Minibinder variants against a bacterial TonB-dependent receptor plug domain-containing protein

A tryptophan sits between a serine and a valine on an exposed β-strand of the target, a bacterial TonB-dependent receptor plug domain-containing protein. A 64-residue minibinder lays its fourth strand alongside this stretch. All structures here are predictions, and each gain or loss in binding is a computational judgement of them, not a measurement.

Target sequence: MARRFRSPGVFQAATIGLACVMLLSSPHAAVTQRRTGAIAGRLVDHESHSPIRGAHIALLGTLRGVASDSEGRFARDSLSAGNYVLQVRAIGYVGASWVVQLAEGEVHTDVFELERLPVLLDPVAVERRPSFAEERRRDFERRRAAGRGYFLTEEQIARAGPRTLGDLFRSVPGVRMQCRGSTAGCRLRMARAPRECSPDFVVDGFPATYSTSLDMPTIGIIGIEVYRTLSETPLDFLRIGNQCGTIVIWTRSGPG

Starting binder: MKFYSKDGTKLVEIIQKGDRLIVNAIYRKPGSDKKTEEILYISLKQGYSPEQILNIIEEWLESL

Predicted starting complex, target first:
Amino acid sequence: MARRFRSPGVFQAATIGLACVMLLSSPHAAVTQRRTGAIAGRLVDHESHSPIRGAHIALLGTLRGVASDSEGRFARDSLSAGNYVLQVRAIGYVGASWVVQLAEGEVHTDVFELERLPVLLDPVAVERRPSFAEERRRDFERRRAAGRGYFLTEEQIARAGPRTLGDLFRSVPGVRMQCRGSTAGCRLRMARAPRECSPDFVVDGFPATYSTSLDMPTIGIIGIEVYRTLSETPLDFLRIGNQCGTIVIWTRSGPG
Amino acid sequence: MKFYSKDGTKLVEIIQKGDRLIVNAIYRKPGSDKKTEEILYISLKQGYSPEQILNIIEEWLESL
């Protein structure tokens, strides 16, 4: 089953939703003459298309909602024209929300697909943290004060005026840029690392070696940590780092 | 595109696929070390302005 939420939400929902809307609109011809509308539909598993019973469906800003029935159906009526965020949660599924625009008196009907939680395959022991951003900032400054590795603060990045990530690393001691042919083929190597050995990238706490490009602009980067050897690498990154080095990038907190 | 919410508690990724905007939020609920993922879908065919989209995303993030 190759129908992921990115496609089936609109494509499948548009097809099935048009049918559902037409069915609901046909019996509700008199309802569309009223001043209120509705959001209705079916919740299904993205992969199996099985109905999802007992999901909690609510509109943003409300805690009271409705539950999906044994066939995954729900309805939320008595809605004025406007934009709504439909929030759906079900045990075992990634929480999902949809923006729905209602015209006056419109009954919006759709098929809403939920994806199973990726953590069903790896239930990890819980580590308690009060706030992701607060601990990140504190930990960055703690690691910088400890004096292992090479650090670039937001102020230093801004003062340097670099245009790309690659430009920034030109000035970092112990880091070499190796280019083969075009500049698009440039890679980093720590000066003391084995040949053919590239450092790993960690962006905002996530491994990102294969998604980080040296052509990436530096706008929005608020901190960089460069660990050239395993002996420089703090425990925070040992599971991700390697003998080829580890580069940790922190981006601006909050949406842009 | 990846960034953090204004309060810094959520890692947000925005992906555009055709006429659909997909907004992923990854965060830890208070008192839990378990990562939580939530998704917001926005149809770009509805004609939302960029300001409307940002306001919707911000309000949604605050609801999490």
């Amino acid at each position: 089953m190759a129908r992921r939420f990115r496609s089936p939400g609109v494509f499948q929902a548009a097809t099935i939703g048009l049918a559902c809307v037409m069915l609901l609109s046909s019996p509700h011809a008199a309802v569309t003459q009223r001043r209120t509308g509705a959001i209705a539909g079916r919740l299904v598993d993205h992969e199996s298309h099985s109905p999802i019973r007992g999901a909690h469906i609510a509109l943003l800003g409300t805690l009271r909602g409705v539950a999906s029935d044994s066939e995954g159906r729900f309805a939320r009526d008595s809605l004025s024209a406007g934009n709504y965020v439909l929030q759906v949660r079900a045990i075992g599924y990634v929480g999902a929300s949809w923006v729905v625009q209602l015209a006056e008196g419109e009954v919006h009907t759709d098929v809403f697909e939920l994806e199973r939680l990726p953590v069903l395959l790896d239930p990890v022991a819980v580590e308690r943290r009060p706030s992701f951003a607060e601990e990140r900032r504190r930990d960055f400054e703690r690691r910088r004060a400890a004096g292992r590795g090479y650090f670039l603060t937001e102020e230093q990045i801004a003062r340097a005026g670099p245009r790309t990530l690659g430009d920034l690393f030109r000035s970092v001691p112990g880091v070499r840029m190796q280019c083969r042919g075009s500049t698009a083929g440039c890679r980093l190597r720590m000066a003391r690392a084995p040949r053919e050995c590239s450092p790993d990238f960690v962006v905002d706490g996530f491994p990102a070696t294969y998604s980080t490009s040296l052509d990436m602009p530096t706008i929005g980067i608020i901190g960089i940590e460069v660990y050239r050897t395993l002996s420089e690498t703090p425990l925070d990154f040992l599971r991700i780092g390697n003998q080829c080095g580890t580069i940790v990038i922190w981006t601006r907190s909050g949406p842009g | 595109m990846k960034f953090y919410s204004k309060d810094g508690t959520k890692l947000v990724e925005i992906i555009q696929k055709g006429d659909r905007l997909i907004v992923n939020a990854i965060y830890r609920k208070p008192g839990s070390d378990k990562k939580t993922e939530e998704i917001l879908y926005i149809s770009l065919k509805q004609g939302y302005s960029p300001e409307q989209i940002l306001n919707i995303i911000e309000e949604w993030l605050e609801s999490l």

Each trial mutates the best design so far and is compared with it. Mutations are carried forward only where stated.

Trial 1. Lysine in place of Ile56 gives a predicted loss. The isoleucine, on the binder's helix, rests against target Val99, whereas the lysine variant cannot be placed on the target with confidence. A charged side chain probably suits this nonpolar contact poorly.

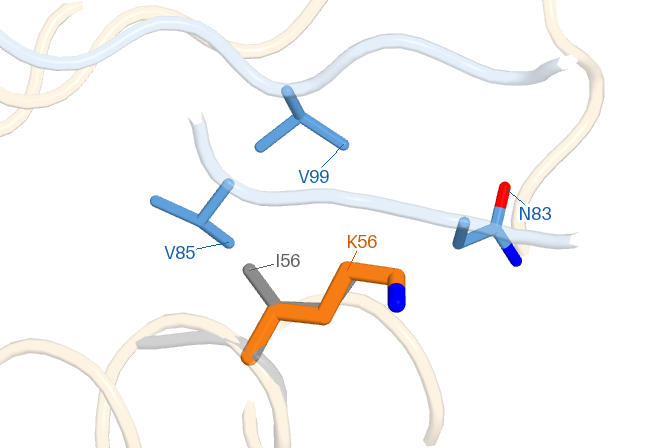
Lysine (orange) in place of Ile56 (gray), overlaid on the earlier pose, with target Asn83, Val85 and Val99 in blue. Only one of the repeated predictions is pictured each time, with dashes for its possible hydrogen bonds; the discussion ignores those that don't recur across predictions.

Trial 2. Leucine in place of Lys34 and valine in place of Leu40 bring a large predicted loss. Lys34, in a binder loop, has no lasting target contact, while Leu40 on the fourth strand lies against target Ser97. No reliable binding arrangement emerges. The shorter valine may leave a gap, but the two mutations are not tested separately.

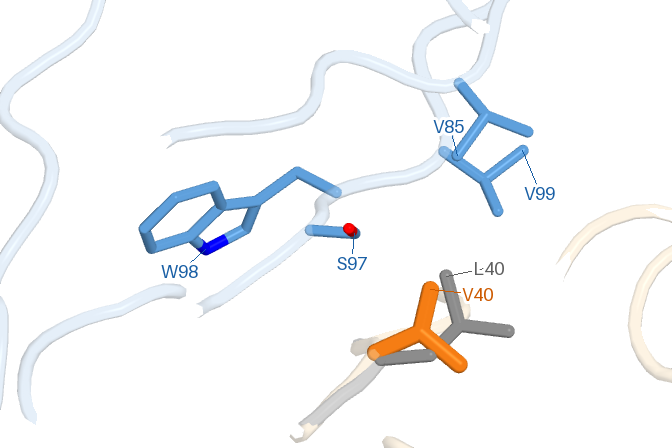
Valine in place of Leu40, overlaid on the earlier pose beside target Val85, Ser97, Trp98 and Val99.

Trial 3. With glutamine in place of Gly31 and asparagine in place of Ile39, predicted binding is essentially unchanged. Loop position 31 makes no steady contact either way. On the fourth strand, position 39 gives up its contact with target Val94 but keeps its backbone hydrogen bonds to Gly95 and Ser97. The binder shifts and its Tyr41 meets target Ala96, which may compensate.

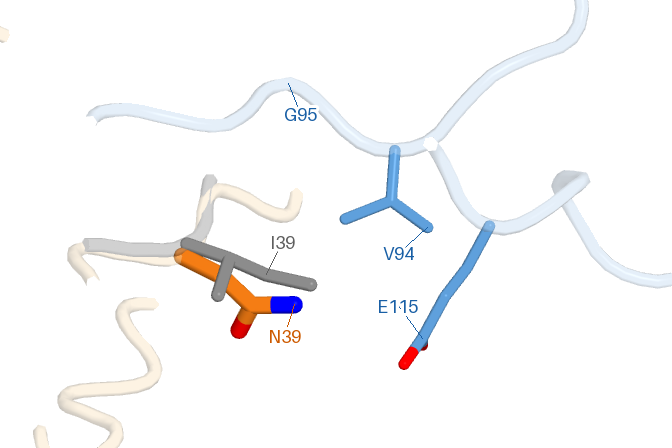
Asparagine in place of Ile39, shown in the new pose with target Val94, Gly95 and Glu115.

Trial 4. Tryptophan in place of Arg20, together with leucine in place of Tyr41, produces a predicted loss. Arg20, on the binder's third strand, has no regular partner on the target. Tyr41 pairs its backbone with target Ser97 and Val99 and leans on Trp98. The variant's placement is uncertain. Removing an aromatic neighbour of Trp98 is a plausible cause, though the new tryptophan could also contribute.

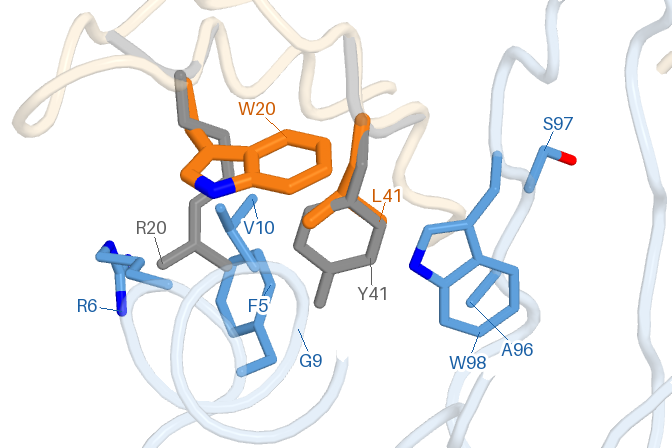
Leucine in place of Tyr41 and tryptophan in place of Arg20, overlaid on the earlier pose, with target residues including Phe5, Arg6, Ser97 and Trp98.

Trial 5. Serine in place of Ile39 and leucine in place of Trp60 cause a large predicted loss. Beforehand, Ile39 touches target Val94, and Trp60 reaches from the helix to cover target Ser97 and hydrogen-bond to it. Afterwards, no dependable complex is predicted. Since position 39 accepts a polar residue in trial 3, suspicion falls on the leucine, which lacks both the broad ring and its hydrogen-bond donor.

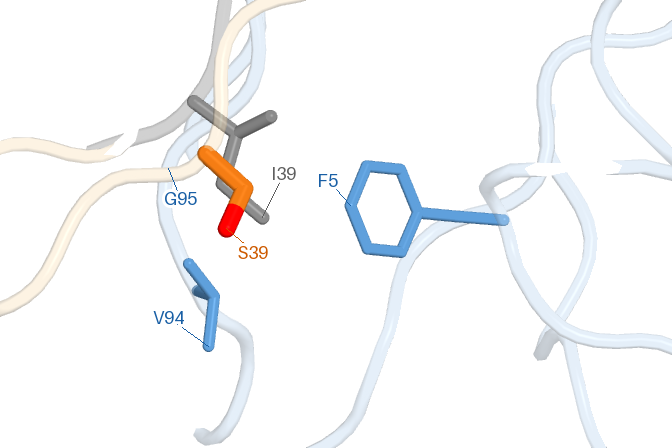
Serine in place of Ile39, overlaid on the earlier pose near target Phe5, Val94 and Gly95.

Trial 6. Glutamine in place of Glu37 gives a large predicted gain and is carried forward. Both side chains, on the fourth strand, lie against target Val94. The binder shifts, bringing its Met1 onto target Phe206, but the contacts alone hardly explain so large an effect. Glutamine keeps glutamate's shape without its charge, so the likely benefit is removing an acid from beside a nonpolar surface.

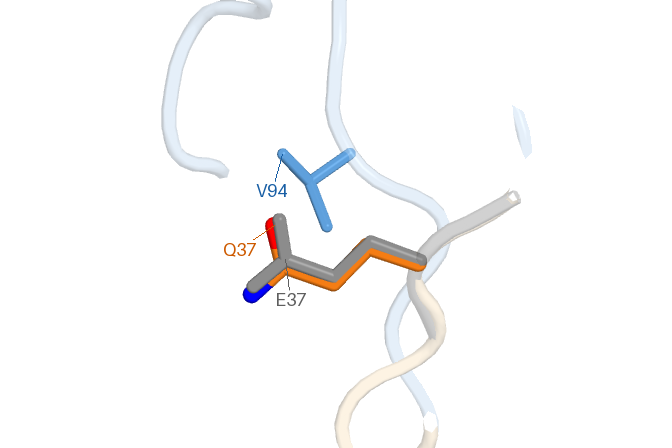
Glutamine in place of Glu37, shown in the new pose with target Val94.

Trial 7. Threonine in place of Tyr41 leads to a predicted loss. The backbone bonds to target Ser97 and Val99 survive, as does contact with Trp98, but the binder moves and its Met1 leaves target Phe206. Threonine suits a strand, yet it probably covers the tryptophan less well than an aromatic ring, as may the leucine of trial 4.

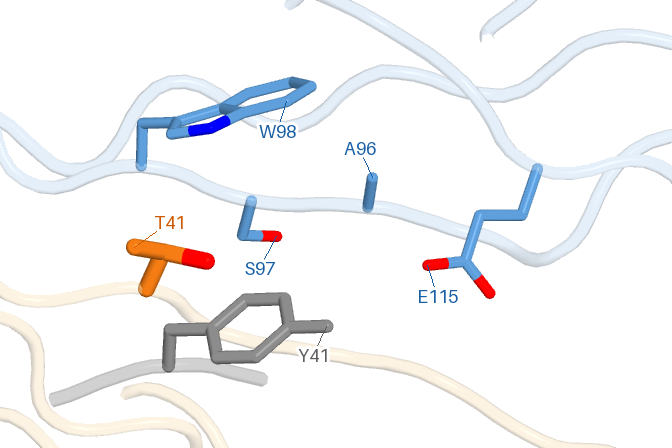
Threonine in place of Tyr41, with target Ala96, Ser97, Trp98 and Glu115.

Trial 8. Alanine in place of Tyr4 and glutamine in place of Trp60 result in a large predicted loss. On the first strand, Tyr4 touches target Phe132 and Pro255, and alanine holds neither. Gln60 hydrogen-bonds to target Gln87 and Ser97 but lacks the ring's close fit over Ser97. Binder Met1 and Phe3 also come away from target Phe206. Hydrogen bonding apparently cannot make up for the aromatic surface removed at these two positions.

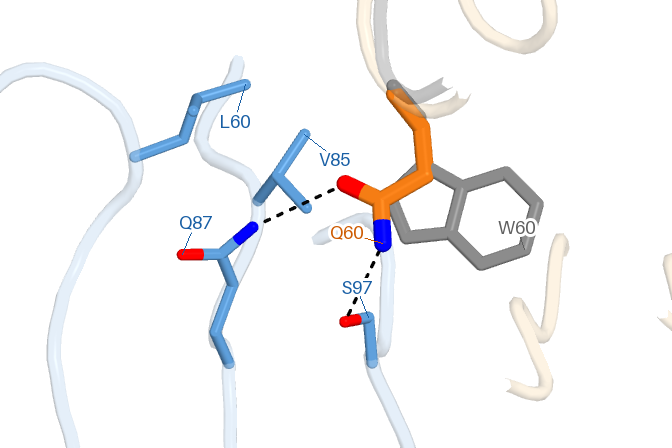
Glutamine in place of Trp60, shown in the new pose with target Leu60, Val85, Gln87 and Ser97.

Trial 9. Serine in place of Tyr48 is a predicted loss. The tyrosine extends from a binder loop onto target Val99, while serine only grazes target Gln101. In the shifted complex, binder Gln46 settles against Gln101 and binder Met1 loses target Phe206. Serine seems too small to help cover Val99.

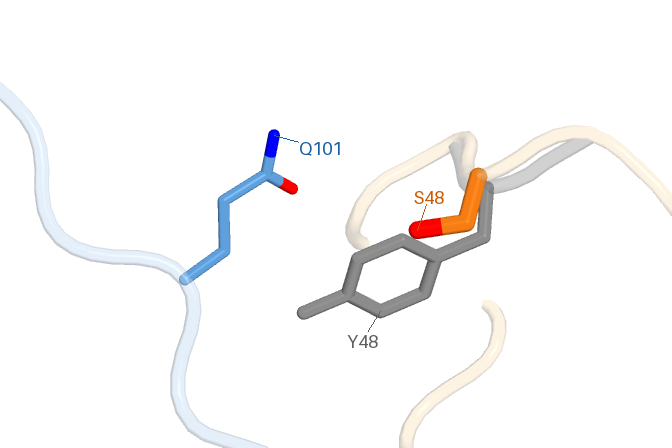
Serine in place of Tyr48, shown in the new pose with target Gln101.

Trial 10. Leucine in place of Ile14 yields a predicted loss. Isoleucine, on the second strand, contacts target Phe206, whereas leucine finds no steady partner. Binder Met1 and Leu11 also part from target Phe206 and Phe132, respectively. The two side chains are isomers, so shape probably matters: isoleucine's branch near the backbone favors a strand and may help position this face.

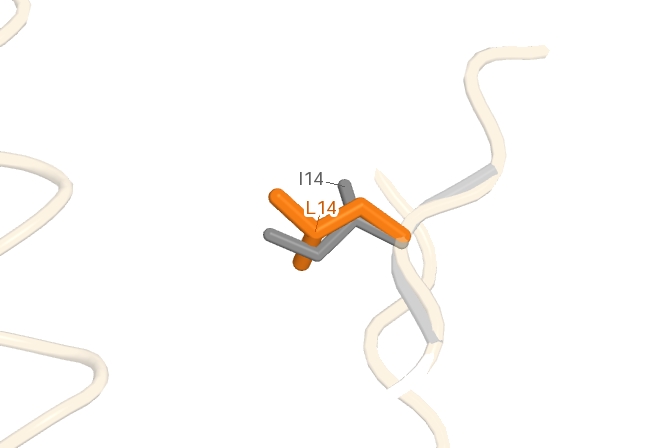
Leucine in place of Ile14, shown in the new pose with no target residue near enough to draw.

Trial 11. Aspartate in place of Glu38 and tyrosine in place of Gln46 bring a predicted gain, and both are kept. The shorter acid on the fourth strand preserves the salt bridge to target Arg89 and the contact with Gly95. At loop position 46, a glancing touch on target Gln101 becomes a solid contact. That is the more visible improvement, although neither mutation is isolated. Binder Met1 leaves target Phe206 here too, suggesting that this contact is dispensable.

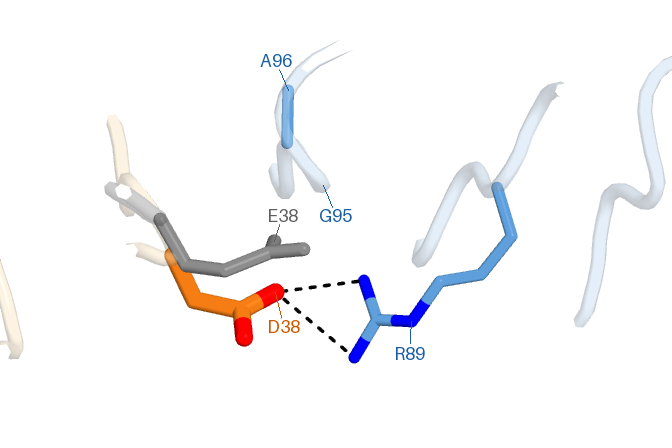
Aspartate in place of Glu38, with target Arg89, Gly95 and Ala96.

Trial 12. Asparagine in place of Trp60 causes a large predicted loss. The tryptophan's hydrogen bond and close fit with target Ser97 give way to faint contacts with target Leu60, Val85, Gln87 and Ser97. Binder Ser63 also slips off target Leu60. This single mutation isolates the importance of Trp60, and the smaller replacements tried here all seem unable to fill its space.

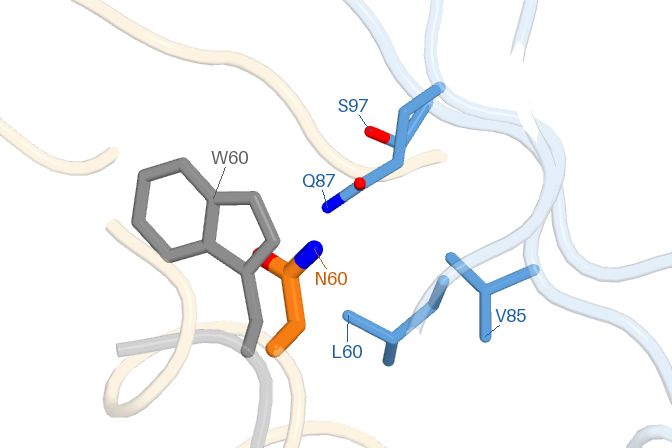
Asparagine in place of Trp60, with target Leu60, Val85, Gln87 and Ser97.

Trial 13. Isoleucine in place of Leu11 and valine in place of Leu64 leave the prediction about level. Position 11, on the second strand, still meets target Phe132, and the binder's terminal residue still only brushes target Arg89. Binder Asp38 loses its contact with target Gly95 as the pose shifts. These conservative nonpolar exchanges appear tolerated together, but are not kept.

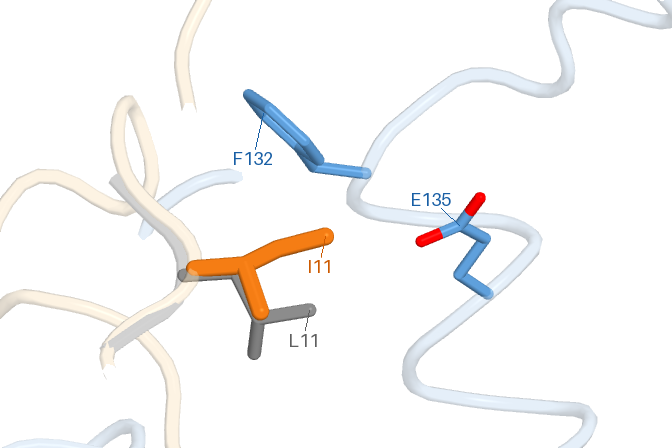
Isoleucine in place of Leu11, shown in the new pose with target Phe132 and Glu135.

Trial 14. Phenylalanine in place of Tyr48 and lysine in place of Pro50 give a predicted gain and are carried forward. In the best design so far, Tyr48 lies against target Asn83 and Val99 and hydrogen-bonds to Asn83. Phenylalanine keeps the ring contacts, so the hydroxyl appears unnecessary. In the helix, Pro50 has no steady contact, and lysine just reaches target Ile240. The binder also resettles so that its Tyr46 meets target Val100 and hydrogen-bonds to the backbone of Gln101. Either mutation could be responsible.

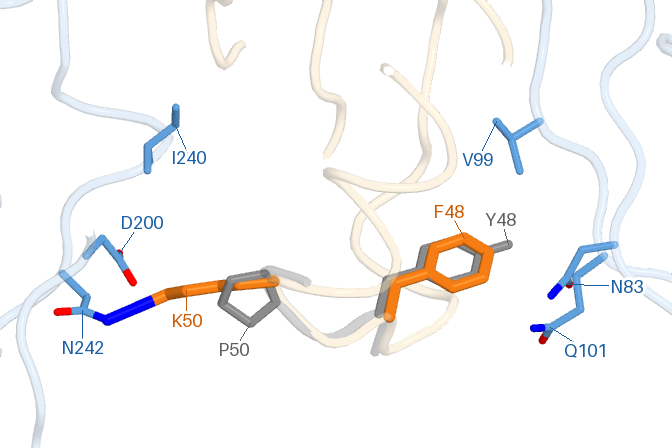
Phenylalanine in place of Tyr48 and lysine in place of Pro50, shown in the new pose with target residues including Asn83, Val99, Gln101 and Ile240.

Trial 15. Arginine in place of Tyr46 produces a predicted loss. Tyrosine lies across target Val100 and Gln101 and bonds to the latter's backbone, while arginine merely skims target Gln101 and His108. A flexible, charged chain probably fits this patch less well than a rigid ring.

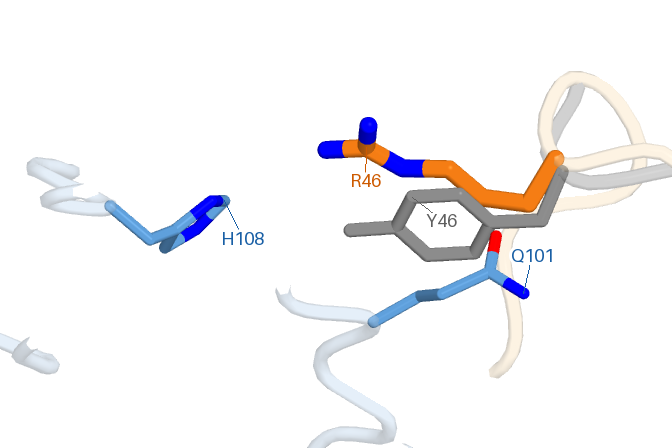
Arginine in place of Tyr46, shown in the new pose with target Gln101 and His108.

Trial 16. With histidine in place of Asp33 and leucine in place of Asp38, the result is a predicted loss. Loop position 33 trades a backbone hydrogen bond with target Arg129 for a marginal contact with target Glu127. Leu38 still touches target Gly95 but cannot form the salt bridge to Arg89. Binder Lys6 and Trp60 also lose their close contacts with target Phe206 and Ser97, respectively. Both mutations remove an acid near a target arginine, so either may contribute.

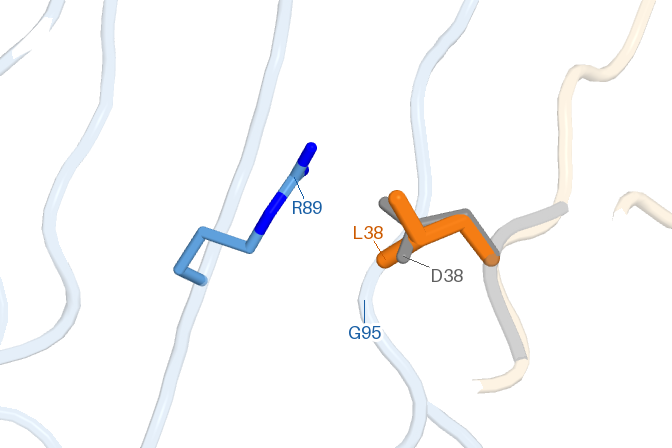
Leucine in place of Asp38, shown in the new pose with target Arg89 and Gly95.

Trial 17. Methionine in place of Gln37 makes no appreciable predicted difference and is not kept. It sits against target Val94 just as glutamine does. This supports the inference that position 37 benefits from losing the negative charge, with no particular need for an amide.

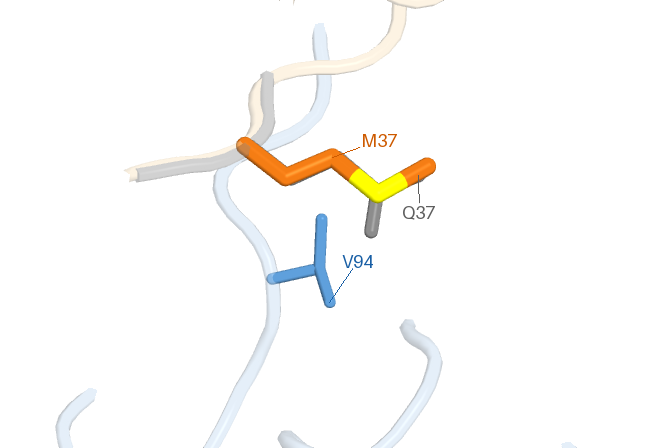
Methionine in place of Gln37, shown in the new pose with target Val94.

The best design overall comes from trial 14 and represents a large predicted gain over the start, with a confidently modelled interface. It carries glutamine in place of Glu37, aspartate in place of Glu38, tyrosine in place of Gln46, phenylalanine in place of Tyr48 and lysine in place of Pro50.

Final binder: MKFYSKDGTKLVEIIQKGDRLIVNAIYRKPGSDKKTQDILYISLKYGFSKEQILNIIEEWLESL

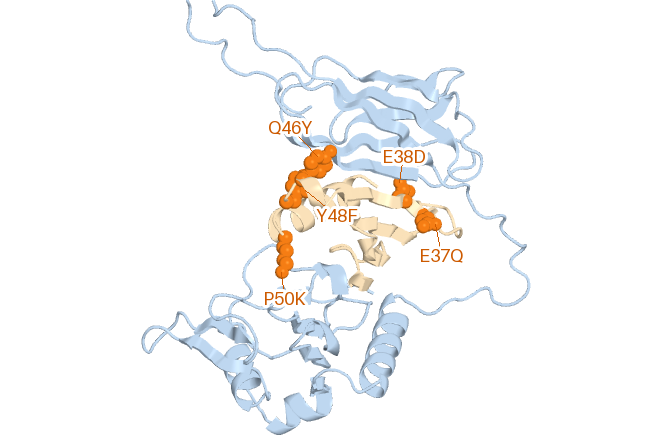
The whole final complex, with the target pale blue, the binder pale orange and side chains that differ from the start as orange spheres.

The predictions favor a binder that pairs a strand with target Gly95, Ser97 and Val99, here through the backbone of positions 39 and 41, and covers the neighbouring surface with large side chains. The clearest preference is tryptophan at binder position 60, over target Ser97. Aromatic rings are also favored at position 41 against target Trp98, at 46 against Val100 and Gln101, and at 48 against Val99. Isoleucine suits position 56, beside target Val99, and position 14, on the face toward target Phe206. Position 37 does best uncharged.

Evidence from paired mutations is less certain, but supports keeping an acid at binder position 38 for target Arg89, along with binder Tyr4, Asp33 and Leu40. The predictions disfavor glutamate at 37, lysine at 56, arginine at 46, leucine at 14, and smaller, nonaromatic side chains at 41, 48 and especially 60.